Engineer: The target is a DUF933 domain-containing protein from Hamiltosporidium: MVRMGCGVLDLITYFTVGKDEVRSWKIRNKTLLPQAGGVIHTDFEKYFVAAEVFNYKDLHELGSEVEVRKKGKCYTKGKMYVVEDGDIIHFKFNAPKGGGGGKK

The starting nanobody, numbered sequentially, is: EVQLAESGGGLVEPGGSLRLSCAASGRTFSEYSMGWGRQAPGKQRELVATIDTGGLTVYVDSVKGRFTISRDNAKNTVYLQMNSLKPEDTAVYYCNAEKFIPLGIILISWGQGTQVTVSS

This is the structural model for those sequences.
């Protein structure tokens, strides 16, 4: 029901779902994933690798994230994905230390 | 905070097999999804296989049926059994660990890599 409140300001809502907490985040329409992650913390934009994105309907229907993954409804999205209203997002980023030989 | 050490790489003939191991040090290995990636010369690193905390495995199409990922939480070790190896499997293979942190964010740690070379 979140969508009805944000339309006036051209804002959309995405969610982060942790073990203990669900948070909602407001961003402008047409925001890309790295920038959406940057609303949480600027490091997420800089160190962005990818995100796992769920449809909230699939989560509700299937009952758990484990089931959503088993059914192939968990989608990995990259830098060019435009966040949609109601997305549930797990941002992935590389730890600042790196694993060796990779990028700097 | 997890540290990853790969081993088991080497030179093998086409059609041969290798088993890679990745020893994880640090706390709470059982809380990590584990995986393997690989990087061939001049190419970007690509996913090979993952195994989550519940044992669910995912493979890229090019290795399905030939590679098997497994984990032993008692030994803090993840394995990649590679069968029917082809020259195109030649790459540095990297172990990775993914951990959820607050807000459902995922951190990725990578190991140092182990070379696998498949050639006559």
């Amino acid at each position: 029901m979140v969508r009805m409140g944000c339309g006036v300001l051209d804002l959309i809502t995405y969610f982060t779902v942790g073990k203990d907490e669900v948070r909602s985040w407001k961003i402008r329409n047409k925001t890309l994933l790295p920038q959406a992650g940057g609303v949480i913390h600027t490091d997420f934009e800089k160190y962005f690798v990818a995100a796992e994105v769920f449809n909230y309907k699939d989560l509700h229907e299937l009952g758990s994230e484990v089931e959503v993954r088993k059914k192939g409804k968990c989608y990995t999205k990259g830098k060019m994905y435009v966040v949609e209203d109601g997305d549930i997002i797990h941002f992935k980023f590389n730890a600042p230390k790196g694993g060796g030989g990779g990028k700097k | 905070e997890v540290q990853l050490a790969e081993s088991g790489g080497g030179l093998v003939e086409p059609g041969g097999s290798l088993r890679l191991s990745c020893a994880a040090s640090g706390r709470t290995f059982s809380e990590y999804s584990m995986g393997w990636g690989r990087q061939a010369p001049g190419k970007q690193r690509e996913l090979v296989a993952t195994i989550d905390t519940g044992g669910l495995t995912v493979y890229v199409d090019s290795v399905k049926g030939r590679f098997t990922i497994s984990r032993d939480n008692a030994k803090n070790t993840v394995y990649l059994q590679m069968n029917s190896l082809k020259p195109e499997d030649t790459a540095v293979y990297y172990c990775n660990a993914e951990k959820f942190i607050p807000l459902g964010i995922i951190l990725i740690s990578w190991g140092q890599g182990t070379q696998v070379t498949v050639s006559s």

Analyst: Every structure and binding change here is a computed prediction, not an observation.

Engineer: Does changing the binder's valine 58 to leucine damage binding?

Analyst: It doesn't; predicted binding improves. In CDR2, Val58 has no lasting contact, whereas the longer leucine reaches the target's Glu52 and Cys74. This mutant becomes the working design.

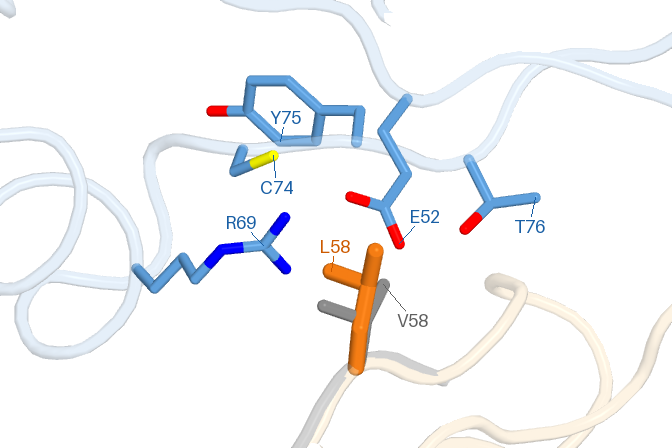
Valine 58 to leucine near target Glu52 and Cys74, the old binder overlaid on the new pose, with old side chains gray, new orange and target residues blue. Only one of the repeated predictions is pictured each time, with dashes for its possible hydrogen bonds; the description keeps to bonds found in a majority of the models.

Engineer: With leucine 56 to valine and glycine 104 to tyrosine, is binding more or less avid?

Analyst: Far less avid, the model predicts, with no reliable placement. Leu56 in CDR2 had rested against the target's Arg69 and Lys70, and the backbone of Gly104 in CDR3 had hydrogen-bonded to its His90. Either substitution could be responsible.

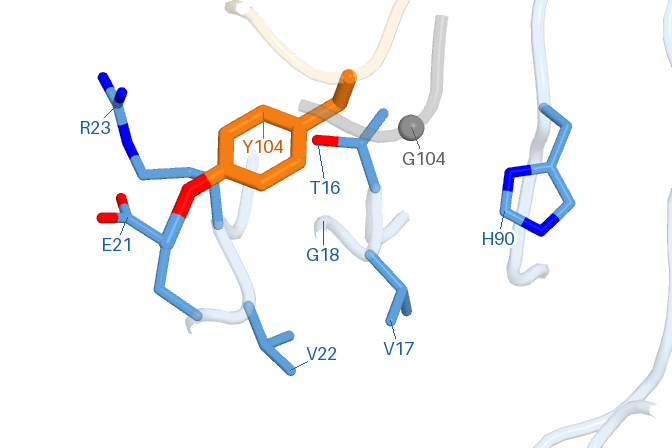
Glycine 104 to tyrosine near target Val17, Arg23 and His90.

Engineer: Does glycine 104 to glutamine alone improve on the working design?

Analyst: No, predicted binding declines sharply, again without a dependable pose. The loop may need glycine's flexibility or small size beside the target's His90.

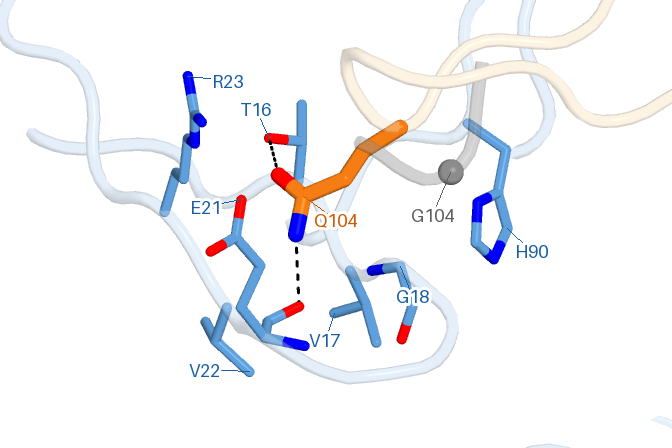
Glycine 104 to glutamine near target Val17, Arg23 and His90.

Engineer: Is isoleucine 106 to glycine worth pursuing?

Analyst: Not for binding, which is predicted to be about unchanged, so it isn't kept. This CDR3 residue stops touching the target's Lys92 but retains backbone hydrogen bonds to Phe91 and Phe93 in the same strand. The backbone seems to matter most here.

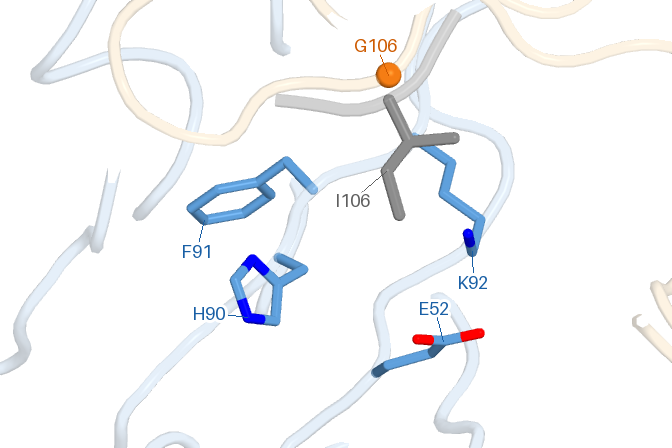
Isoleucine 106 to glycine beside target Phe91 and Lys92.

Engineer: Does combining glutamate 31 to arginine, serine 33 to asparagine and isoleucine 106 to glycine hurt binding?

Analyst: It doesn't; computed binding improves, and all three join the working design. Binder Leu103, Ile105 and Ile108 gain contacts with target Trp25, Ile40 and Phe93 respectively, though Ile108 leaves Val49. Gly106 alone was neutral, suggesting the CDR1 substitutions contribute, but neither position holds a steady contact before or after, so how is unclear.

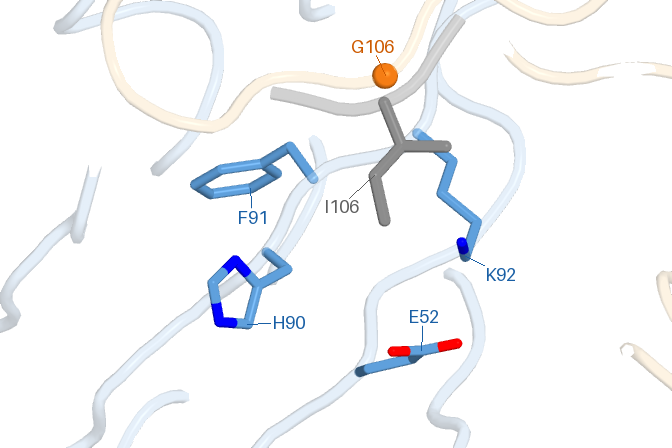
Isoleucine 106 to glycine beside target His90, Phe91 and Lys92.

Engineer: Does reverting leucine 58 to valine make binding more or less avid?

Analyst: Less avid, by prediction. Valine loses the contact with target Glu52, and binder Val60 comes away from target Thr76. Leucine's reach again appears useful.

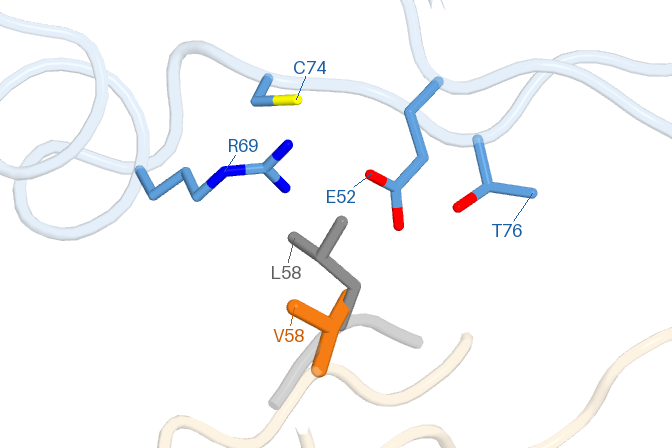
Leucine 58 to valine near target Glu52 and Thr76.

Engineer: Do leucine 107 to aspartate and isoleucine 108 to threonine improve binding?

Analyst: No, modelled binding falls steeply, and the pose becomes uncertain. In CDR3, Leu107 had touched the target's Ala95, while Ile108 lay against its Lys92 and Phe93, with backbone bonds to Phe93 and Ala95. Polar replacements probably suit this greasy patch poorly, though their effects can't be separated.

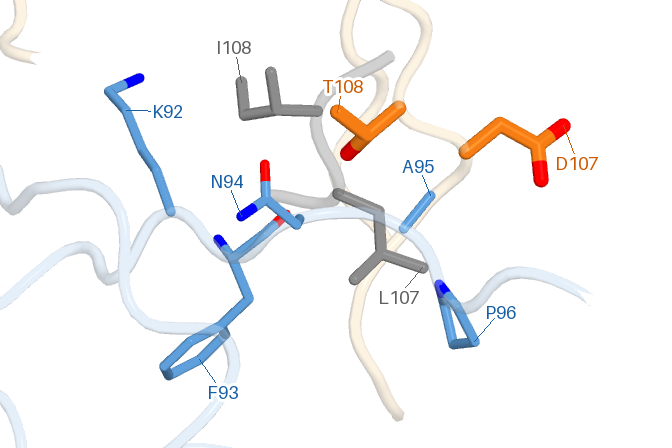
Leucine 107 to aspartate and isoleucine 108 to threonine, overlaid on the earlier pose near target Phe93 and Ala95.

Engineer: Is aspartate 52 to glutamate worth pursuing?

Analyst: No, it's expected to bind worse. The binder's Asp52, in CDR2, has no stable partner. Glutamate forms a salt bridge with the target's Arg69 but also approaches the target's own Glu52, and that repulsion may outweigh the gain.

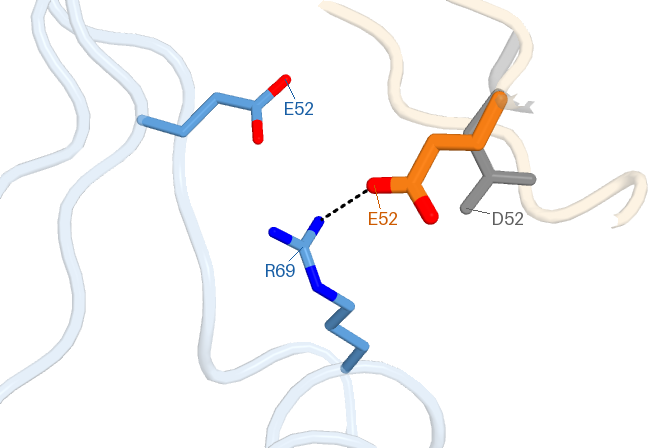
Binder aspartate 52 to glutamate near target Glu52 and Arg69.

Engineer: Do lysine 99 to arginine and phenylalanine 100 to leucine damage binding?

Analyst: They don't; predicted binding improves, and both enter the working design. Neither old CDR3 residue has a consistent contact at this stage. Arg99 adds none and Leu100 only grazes the target's His90, so the contacts don't explain the gain.

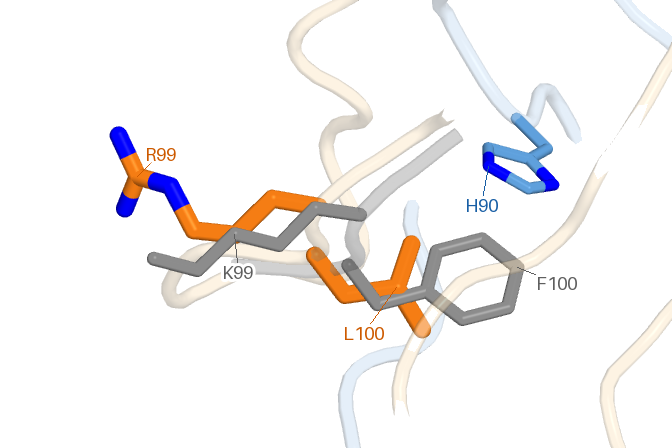
Lysine 99 to arginine and phenylalanine 100 to leucine, with target His90.

Engineer: Is the mutant with glutamate 98 to tyrosine and glycine 106 to leucine more or less avid?

Analyst: Much less avid in the prediction, with no trustworthy pose. Glu98 in CDR3 had a salt bridge to the target's Lys92 and a hydrogen bond to its His90. Losing that charge is a plausible cause, since 106 earlier accommodated isoleucine, but leucine could also disturb the backbone pairing.

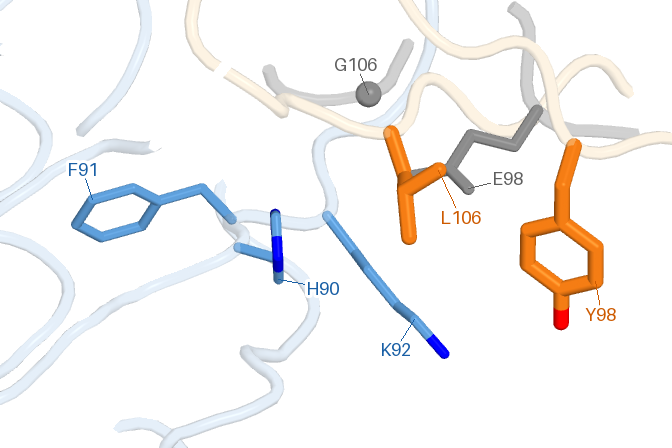
Glutamate 98 to tyrosine and glycine 106 to leucine near target His90 and Lys92.

Engineer: Does leucine 107 to threonine improve binding?

Analyst: No, computed binding declines. Threonine gives up the packing against target Ala95 and only brushes Phe93, probably because it is shorter and more polar.

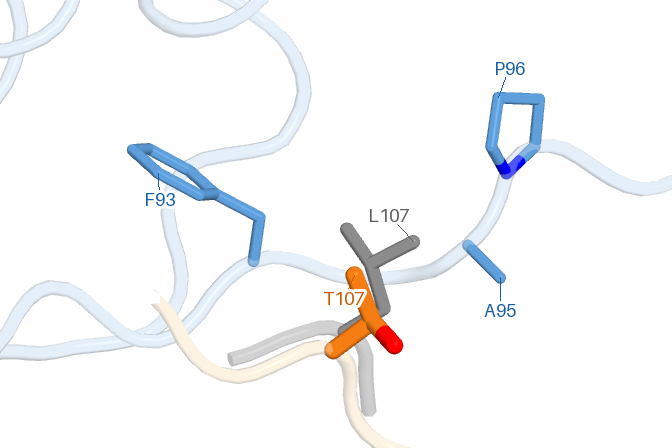
Leucine 107 to threonine near target Phe93 and Ala95.

Engineer: Are leucine 58 to phenylalanine, isoleucine 105 to asparagine and glycine 106 to threonine worth pursuing together?

Analyst: No, predicted binding is far worse. Phe58 loses the target's Glu52 and Cys74, merely skimming Thr76. Ile105 had nestled among target Ile40, Phe44 and Phe93; asparagine keeps only Phe44 of those, despite adding packing and a hydrogen bond to Phe91. Binder Thr106 retains the backbone bonds. Lost hydrophobic packing is a likely cause, but no single substitution can be blamed.

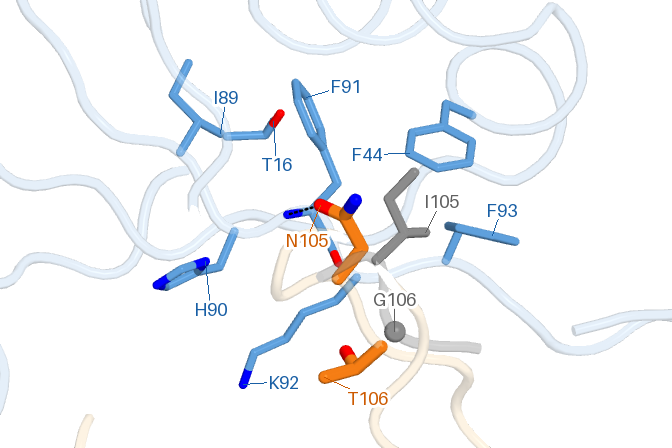
Isoleucine 105 to asparagine and glycine 106 to threonine near target Phe44, Phe91 and Phe93.

Engineer: Do asparagine 33 to aspartate, glycine 106 to phenylalanine and leucine 107 to aspartate harm binding?

Analyst: They do; modelled binding suffers badly, and no convincing pose emerges. Asn33 had lightly touched the target's His90, Gly106 paired with its strand and Leu107 covered its Ala95. A charge at 107 is suspect, given threonine's result, but the other substitutions may contribute.

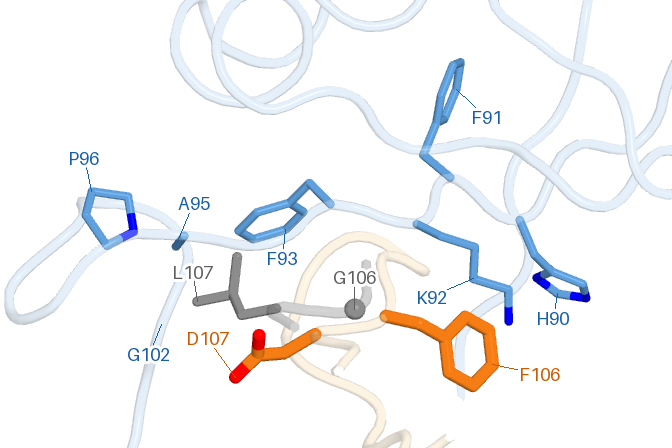
Glycine 106 to phenylalanine and leucine 107 to aspartate near target Phe91, Phe93 and Ala95.

Engineer: Does isoleucine 108 to glutamate bind more or less avidly?

Analyst: Far less avidly, the model says, and it can't place the binder reliably. Although target Lys92 is positive, isoleucine's nonpolar packing against it and Phe93 apparently matters more than an opposite charge.

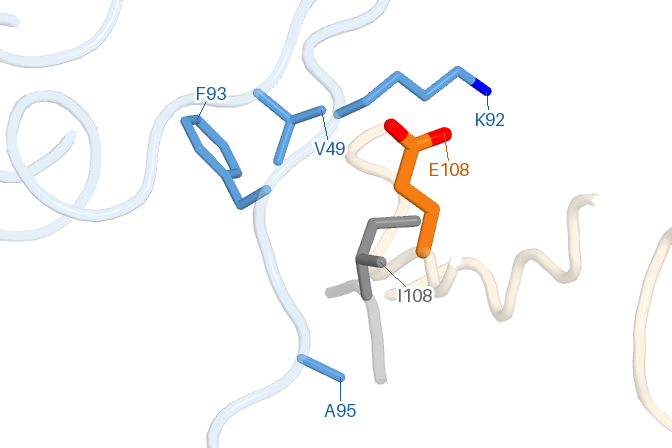
Isoleucine 108 to glutamate near target Lys92 and Phe93.

Engineer: Does leucine 107 to methionine improve binding?

Analyst: No, predicted binding is on a par, so leucine stays. Methionine keeps the target's Ala95 and adds its Phe93, suggesting that another long, nonpolar side chain serves equally well.

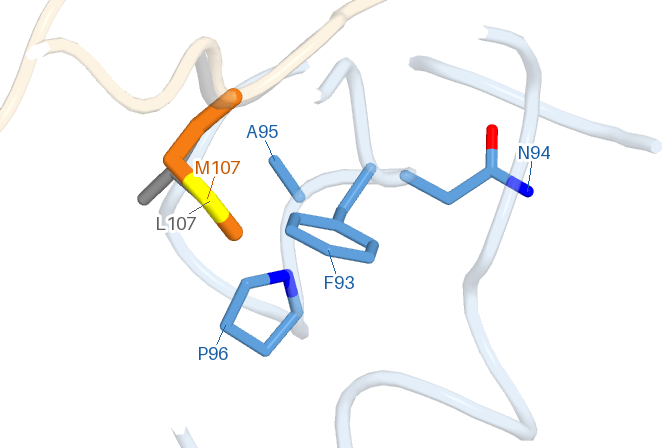
Leucine 107 to methionine near target Phe93 and Ala95.

Engineer: Is isoleucine 108 to lysine with serine 109 to glycine worth pursuing?

Analyst: No, it's expected to bind far worse, with no settled pose. Ser109 had only slight contact with target Ala95. Lysine would put a positive charge beside target Lys92 and remove isoleucine's packing, making it the likelier cause, though glycine might loosen the backbone.

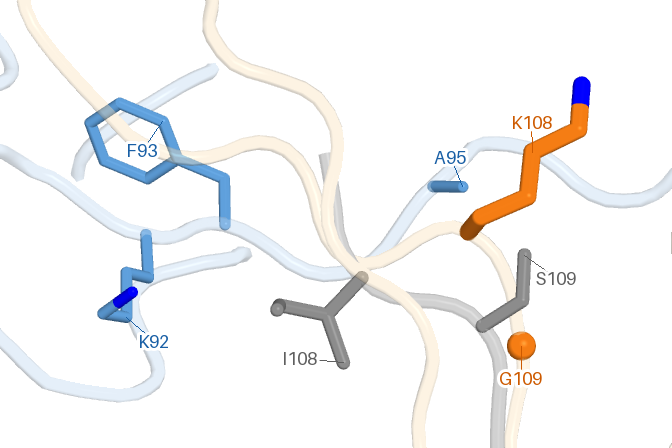
Isoleucine 108 to lysine and serine 109 to glycine, overlaid on the earlier pose near target Lys92, Phe93 and Ala95.

Engineer: Do leucine 56 to valine and leucine 100 to aspartate damage binding?

Analyst: They do; predicted binding suffers. The shorter Val56 scarcely reaches the target's Arg69, and Asp100 loses the faint contact with its His90. Either loss could matter.

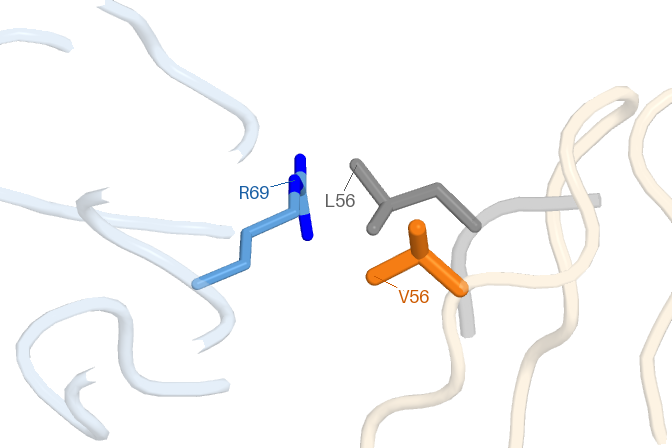
Leucine 56 to valine beside target Arg69.

Engineer: Which design comes out best?

Analyst: The working design, carrying Arg31, Asn33, Leu58, Arg99, Leu100 and Gly106. It has a confidently modelled interface and is predicted to bind far better than the start.

Its sequence is: EVQLAESGGGLVEPGGSLRLSCAASGRTFSRYNMGWGRQAPGKQRELVATIDTGGLTLYVDSVKGRFTISRDNAKNTVYLQMNSLKPEDTAVYYCNAERLIPLGIGLISWGQGTQVTVSS

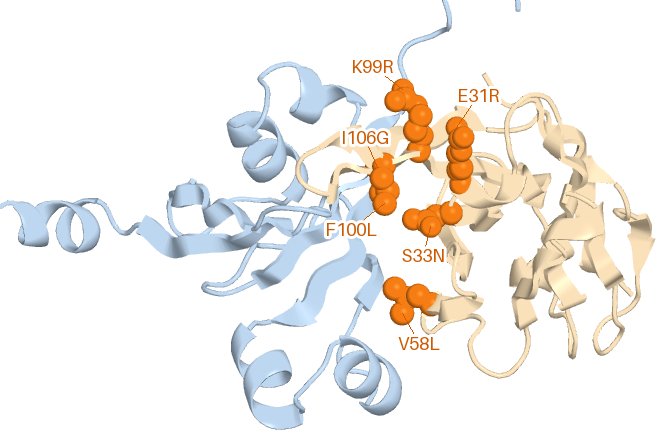
The final complex, with the target pale blue, the binder pale orange and side chains that differ from the start as orange spheres.

Engineer: What does this target want from a binder?

Analyst: The predictions favor a CDR3 whose backbone, at 106 and 108, pairs with the target's Phe91, Phe93 and Ala95. Around that, they favor nonpolar side chains: Ile105 among target Ile40, Phe44 and Phe93, leucine or methionine at 107 over target Ala95, and Ile108 against target Lys92 and Phe93. Position 104 favors glycine, while 106 accepts glycine or isoleucine.

In CDR2, leucine beats valine at 58, reaching target Glu52 and Cys74. Binder Leu56 against target Arg69 and binder Glu98 opposite target Lys92 also look worth keeping, though neither was changed alone. The predictions argue against larger residues at 104, polar or charged ones at 107 and 108, and extending the binder's acid at 52 toward the target's Glu52.